Scientist: The target is a PIN domain-containing protein: MKVELRLPAEAPANEPARPVVVDTNVALDLLIFSDPRTAPLRTLLAQGRLAWIATQVMRDELERVLAYPHIVERMNYYRVSAEQVLAAFDAQARLVEIAPKVAYVCKDADDQKFIDLAAAHRAILLSKDKAVICMRKRLVNLGADVATEVVWAPANEAAASVLA
The starting nanobody, numbered sequentially along its chain, is: EVQLVESGGGQVETGGSLRLSCQASGSISSIILMAWFRQRPGKEREFVATIDFSDDSTTYGSSVKGRFTISRDNAKSTVYLQMNSLKPEDTAVYYCYADLRGGLSWGQGTQVTVSS

The predicted pose of the binder on its target:
Amino acid sequence: MKVELRLPAEAPANEPARPVVVDTNVALDLLIFSDPRTAPLRTLLAQGRLAWIATQVMRDELERVLAYPHIVERMNYYRVSAEQVLAAFDAQARLVEIAPKVAYVCKDADDQKFIDLAAAHRAILLSKDKAVICMRKRLVNLGADVATEVVWAPANEAAASVLA
Amino acid sequence: EVQLVESGGGQVETGGSLRLSCQASGSISSIILMAWFRQRPGKEREFVATIDFSDDSTTYGSSVKGRFTISRDNAKSTVYLQMNSLKPEDTAVYYCYADLRGGLSWGQGTQVTVSS
């Protein structure tokens, strides 16, 4: 299941950073696997156009996942340690308070925290989990945009859309 | 671990040009993106330009687009910032930045001063 969020390659001069919530699997793609589908996200974070937010509970989950044998094997292949991955997380994500639980319950209980945070901050939520993606329309009503990945929009696509 | 060393800073008159270099060393195969940032006097650090190593795509801050060009040398672990049509407001410390698999790295910075 693929849900793309399109953002322009050129930043407007005074655009404030939009918060982004990244689930654990997307964080692994970004920080360890260098998945090509995370390249726009990486650029947007570096530019300060997106602001990665997370809670301590999400950091604790990442830390636990980095100890899983199959993740350890992948980290050895990429020649990174769990300490390096956590340091990269700490340098890029801003820790914020745990958000109130929203009325919409995710079938995957481990993902509820990401949904709650994205709603509270009206954030982009990046997740590949079908249980999260299925809530996309409900979360739009709370101001959160759920996607599996960020992609570059063509120049003038928004202007052309308005004229059509 | 990656170490970044900037060079090429200095003093130049308005309308002049400078070329900054950033040489990476260490675990350079872990680099996935490099960028330039700058910090103008009394301002927060701001984005200048990026180059993504996966496809060599580039992006620029609005205040420098059309005047600055980021590029890299594939044979060397070096990224460049060509700065043309320099203005006094370009006066800043310029920092090289690398996004790494499992980390990030900053250079120490190089001063650029553009005189009236």
């Amino acid at each position: 299941m693929k849900v793309e969020l399109r953002l322009p390659a050129e930043a407007p001069a005074n655009e404030p950073a939009r918060p982004v919530v990244v689930d654990t699997n997307v964080a692994l793609d970004l920080l360890i696997f260098s998945d090509p589908r995370t390249a726009p996200l990486r650029t947007l974070l570096a530019q300060g156009r997106l602001a990665w937010i997370a809670t301590q509970v999400m950091r604790d989950e990442l830390e636990r996942v980095l100890a899983y044998p199959h993740i350890v094997e992948r980290m050895n292949y990429y020649r990174v340690s769990a300490e390096q991955v956590l340091a990269a997380f700490d340098a890029q994500a801003r820790l914020v308070e745990i958000a109130p639980k929203v009325a919409y319950v995710c079938k995957d209980a481990d993902d509820q925290k990401f949904i709650d945070l994205a709603a509270a901050h009206r954030a982009i939520l990046l997740s590949k989990d079908k249980a999260v993606i299925c809530m996309r329309k409900r979360l739009v009503n709370l101001g959160a945009d759920v996607a599996t990945e960020v992609v570059w929009a063509p120049a003038n696509e928004a202007a052309a859309s308005v004229l059509a | 671990e990656v170490q970044l060393v900037e060079s090429g800073g200095g003093q130049v008159e308005t309308g002049g040009s400078l070329r900054l270099s950033c040489q990476a060393s260490g675990s350079i195969s872990s680099i996935i993106l490099m960028a330039w940032f700058r910090q103008r006097p009394g301002k927060e650090r701001e984005f200048v330009a990026t180059i993504d190593f996966s496809d060599d795509s580039t992006t620029y801050g609005s205040s420098v687009k059309g005047r600055f060009t980021i590029s890299r040398d594939n044979a060397k672990s070096t990224v460049y910032l060509q700065m043309n049509s320099l203005k006094p407001e370009d006066t800043a410390v310029y920092y090289c930045y690398a996004d790494l698999r499992g980390g990030l790295s900053w250079g120490q910075g190089t001063q650029v001063t553009v005189s009236s």

Colleague: Every structure and effect here comes from a computed prediction, not a measurement.

Scientist: Is the L33I+T59S+G102S mutant worse at binding than the starting nanobody?

Colleague: Yes, it is predicted to be worse. The mutations move a branch point in CDR1, remove a methyl in CDR2 and replace a flexible glycine in CDR3. Neither nanobody is placed reliably on the target, so contacts cannot explain the loss.

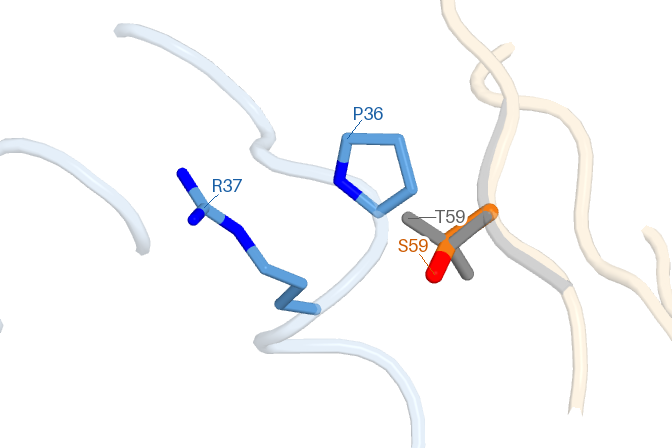
T59S near target Pro36 and Arg37, with the old binder overlaid on the new pose, the old side chain gray, the new orange and the target's residues blue. Throughout, dashed lines are the polar contacts of just the one model drawn; the description keeps to bonds found in a majority of the models.

Scientist: Which way does binding move with L104Y?

Colleague: Downward, in the prediction. A larger, aromatic side chain replaces a CDR3 leucine, and the docking remains uncertain.

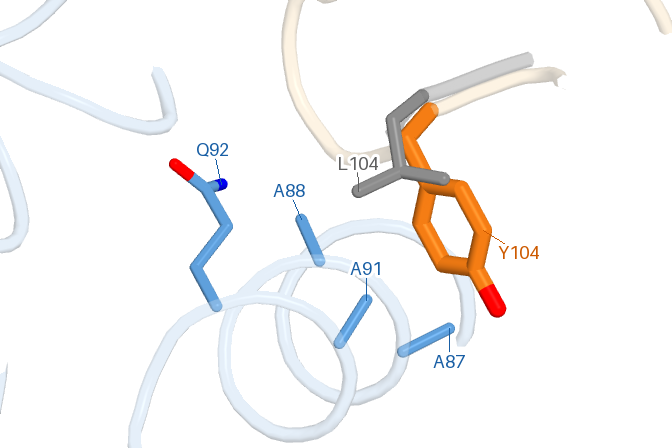
L104Y with target Ala87, Ala88, Ala91 and Gln92.

Scientist: What happens if we go with R101Y?

Colleague: Predicted binding gets weaker. CDR3 gives up a long, positive side chain for a neutral ring, but there is no dependable pose to show why that matters.

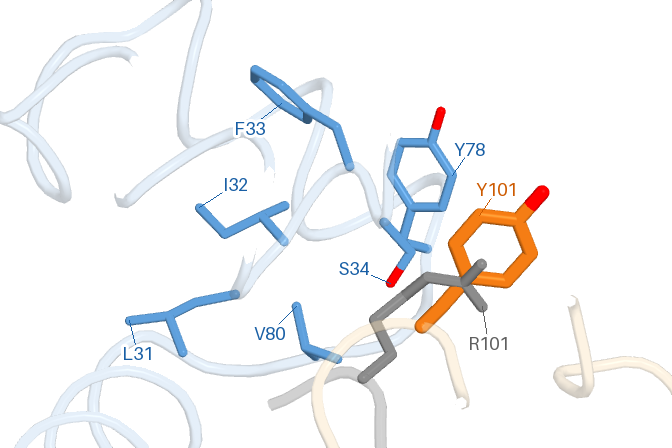
R101Y with target Ile32, Ser34, Tyr78 and Val80.

Scientist: Is T50S+S54E+L104V likely to reinforce the interaction?

Colleague: No, likely undermine it. CDR2 loses a methyl and gains a negative charge, while CDR3 gets a shorter hydrophobic side chain. Their effects cannot be separated, and the placement stays unresolved.

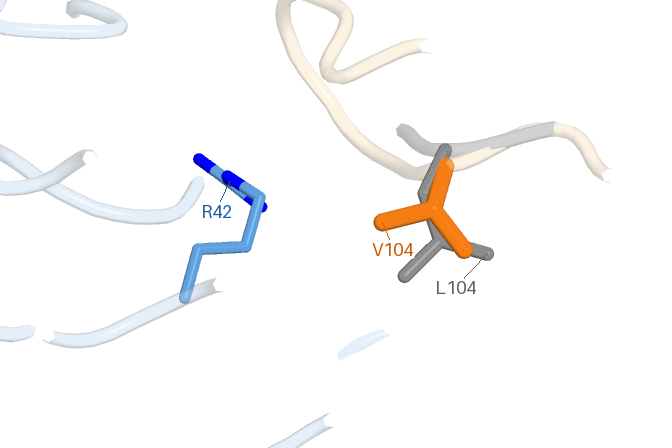
L104V near target Arg42, with the old binder overlaid on the new pose.

Scientist: Is I32Y+D52I worse than the parent sequence?

Colleague: Yes, the prediction is worse. It adds an aromatic ring to CDR1 and swaps a CDR2 acid for a hydrophobic residue, with no trustworthy contacts before or after.

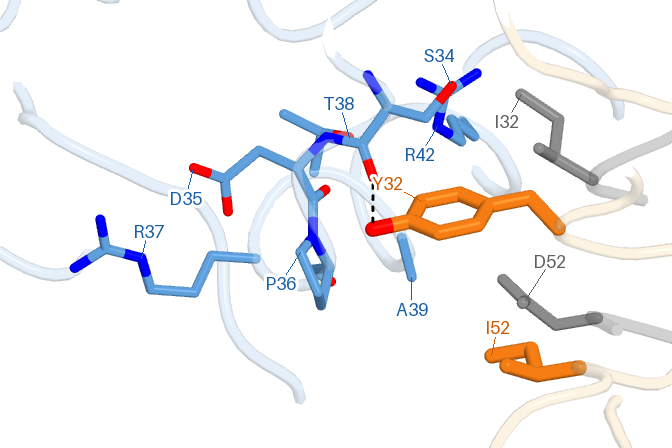
I32Y+D52I with target Ser34, Asp35, Ala39 and Arg42.

Scientist: In which direction does L33F+R101K take binding?

Colleague: Computed binding deteriorates. Phenylalanine enlarges CDR1, and lysine keeps the CDR3 charge but offers fewer hydrogen-bond donors than arginine. With the pose unsettled, neither can be singled out.

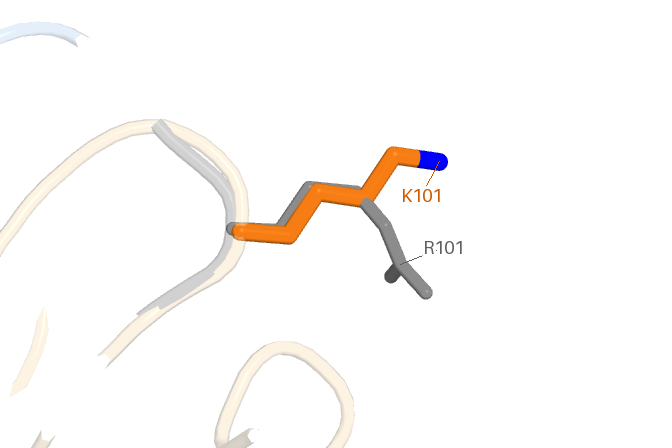
R101K, with the old binder overlaid on the new pose and no target residue close enough to draw.

Scientist: What if we go with T59V+D99K?

Colleague: Binding is expected to weaken. CDR2 loses a hydroxyl and a CDR3 charge turns from negative to positive, again without an interpretable interface. The starting nanobody remains the parent sequence.

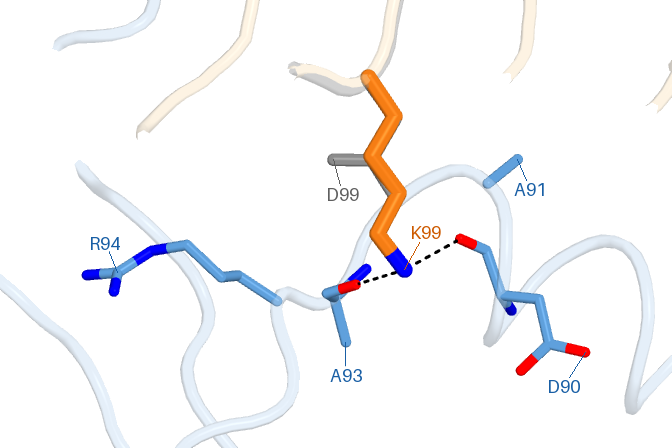
D99K near target Asp90, Ala91 and Arg94, with the old binder overlaid on the new pose.

Scientist: Is I32V likely to strengthen the interaction?

Colleague: No, it likely leaves it about as is, so it is not kept. A contact does become readable, though: the binder's Val32, one carbon smaller than isoleucine, rests against target Arg42.

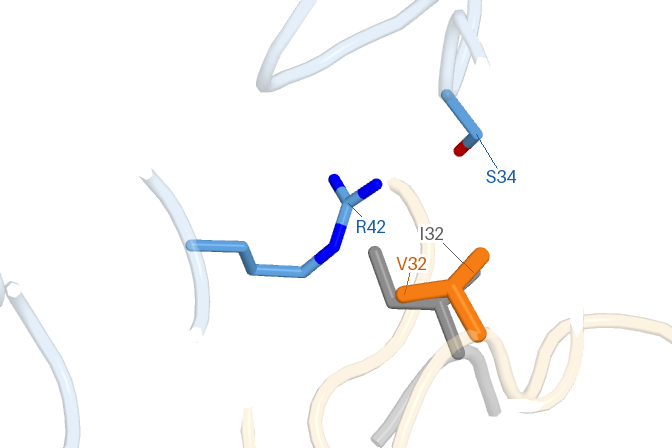
I32V with target Ser34 and Arg42.

Scientist: Does I32S bind worse than the parent sequence?

Colleague: No, it is predicted to bind better, and it becomes the parent sequence. Where isoleucine had no reliable placement, the small, polar Ser32 lies against target Arg42. Valine also reaches that residue, so the contact alone does not explain the gain.

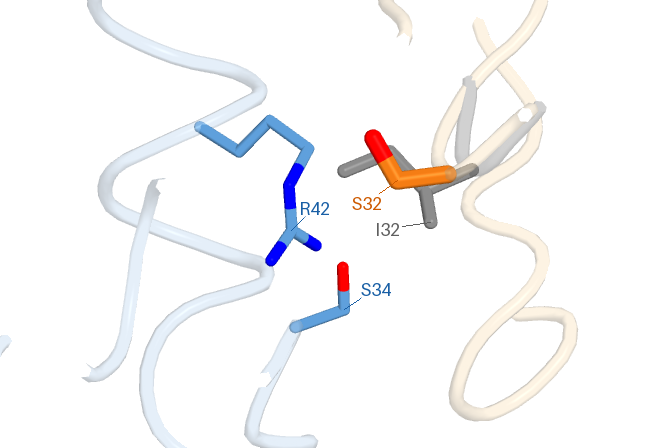
I32S with target Ser34 and Arg42.

Scientist: Which way does T59V+L104Q send binding?

Colleague: Neither way appreciably, by prediction, so the parent sequence stands. The binder's Thr59 touches target Thr43 and Trp152 and hydrogen-bonds to Gln47. Valine has no hydroxyl for that bond, and sits against target Ala9 and Trp152. In CDR3, Leu104 only grazes target Ala91, whereas glutamine contacts and hydrogen-bonds to target Gln92.

The pose also shifts. Binder residues 32 and 33 leave target Arg42, and Leu33 trades target Thr43 for Ala39, while framework Phe37 and Phe47 meet target Gln47 and Thr43, respectively. Gains and losses may roughly cancel.

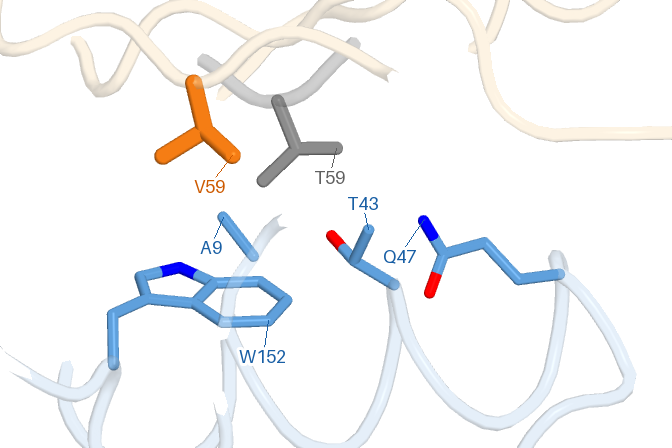
T59V with target Ala9, Thr43, Gln47 and Trp152.

Scientist: What happens with S32L+D52L+D56G?

Colleague: Predicted binding improves, and all three mutations are carried forward. The longer Leu32 keeps the contact with target Arg42 and also reaches Ser34. The binder's Asp52 had touched target Ala39 and formed a salt bridge with Arg42, while leucine only brushes Ala39 and Thr43. Position 56 has no lasting contact either way.

Target Arg42 now pairs with Asp99 in CDR3, and the binder's Gly102 makes a backbone-to-backbone hydrogen bond with target Leu31. Binder Thr50 and Thr59 lose target Thr43, and Thr59 also loses Trp152. Moving the grip from CDR2 toward CDR3 may help, but no single mutation can take the credit.

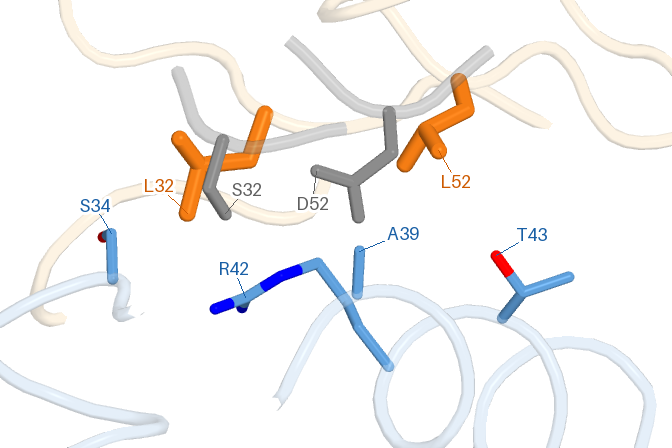
D52L+S32L with target Ser34, Ala39, Arg42 and Thr43.

Scientist: Is L32F likely to reinforce the interaction?

Colleague: No, it likely undermines it severely. Phenylalanine touches the same target residues as leucine, Ser34 and Arg42. However, binder Leu33 loses target Ala46, which framework Phe37 picks up, and binder Leu104 loses target Ala91. In this parent sequence, the rigid ring may disturb how the other side chains sit.

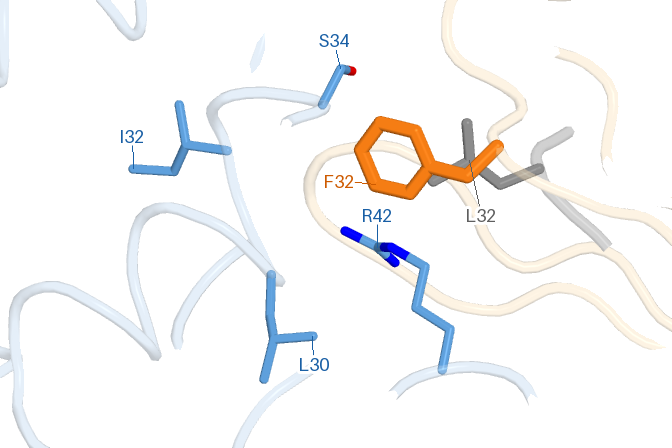
L32F with target Leu30, Ile32, Ser34 and Arg42.

Scientist: Is L52R+L104V worse than the parent sequence?

Colleague: Yes, far worse in the prediction. The parent's Leu52 skims target Ala39 and Thr43, and its Leu104 lies against Ala91 and Gln92, but the mutant cannot be placed with confidence. An arginine near target Arg42 could cause charge repulsion, though this pair does not isolate it.

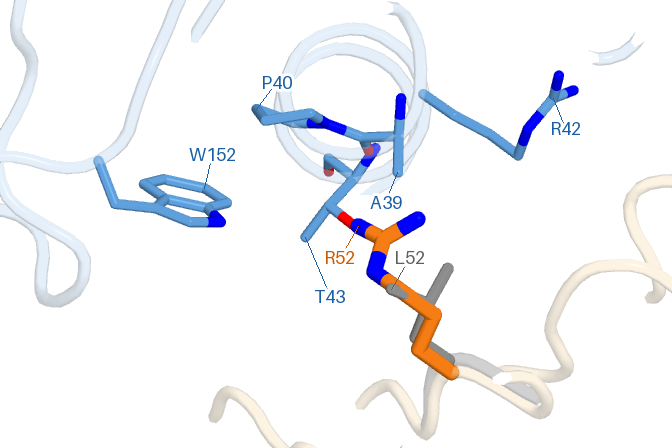
L52R with target Ala39, Arg42 and Thr43, with the mutant overlaid on the earlier design's pose.

Scientist: Which direction does binding take with L100F?

Colleague: Sharply upward, as predicted, making this the new parent sequence. Neither leucine nor phenylalanine at this CDR3 position holds a steady target contact. Binder Leu32 even loses target Ser34, and Gly102 loses its backbone bond to target Leu31. The contacts do not explain the gain; perhaps the ring supports a favorable loop shape.

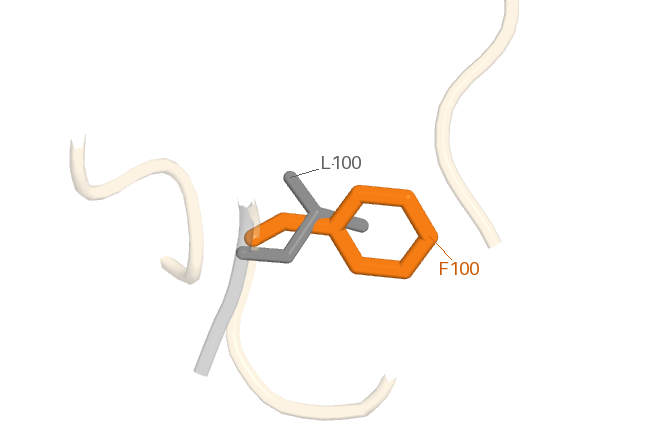
L100F, with no target residue close enough to draw.

Scientist: And what happens with L32F+L104V?

Colleague: Predicted binding improves, and both are kept. Phe32 retains target Arg42 and regains Ser34. The shorter Val104 still meets target Ala91 and Gln92, while binder Arg101 loses a hydrogen bond to target Ser34. L32F alone was strongly unfavorable earlier, so Phe100, Val104 or both may help accommodate the ring.

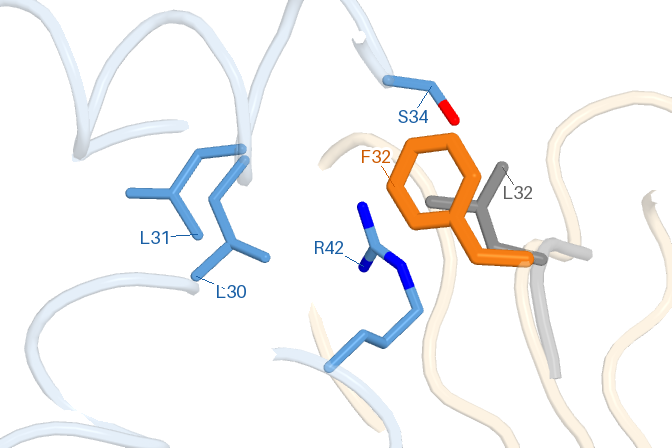
L32F with target Leu30, Leu31, Ser34 and Arg42.

Scientist: Which design is best overall?

Colleague: The one carrying I32F+D52L+D56G+L100F+L104V, with a confident modelled interface and far better predicted binding than the start: EVQLVESGGGQVETGGSLRLSCQASGSISSIFLMAWFRQRPGKEREFVATILFSDGSTTYGSSVKGRFTISRDNAKSTVYLQMNSLKPEDTAVYYCYADFRGGVSWGQGTQVTVSS

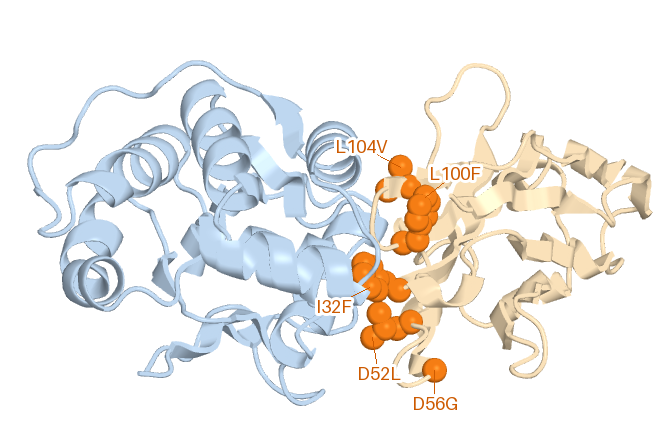
The final complex, with the target pale blue, the binder pale orange and side chains that differ from the start as orange spheres.

Scientist: What does this target want from a binder?

Colleague: The predictions favor surrounding target Arg42, on a helix, with hydrophobic side chains and an acid. Binder Phe32 and Leu33 lie against it, also reaching target Ser34 and Ala46, respectively, and Asp99 supplies the salt bridge. Binder Arg101 hydrogen-bonds to the backbone of target Ile32 and stretches against Ile32, Tyr78 and Val80. A compact hydrophobic residue at binder position 104 suits target Ala91 and Gln92.

Outside CDR1 and CDR3, Thr59 hydrogen-bonds to target Gln47, framework Phe47 rests on that same residue, and framework Lys65 forms a salt bridge with target Glu10. Phenylalanine at binder position 100 is strongly favored despite lacking steady contact.

The predictions discourage tyrosine at binder position 101 or 104, at least in the starting nanobody, and, more tentatively, positive charge at 52 or 99. They favor phenylalanine at 32 only alongside Phe100 and Val104, so avoid judging that position in isolation.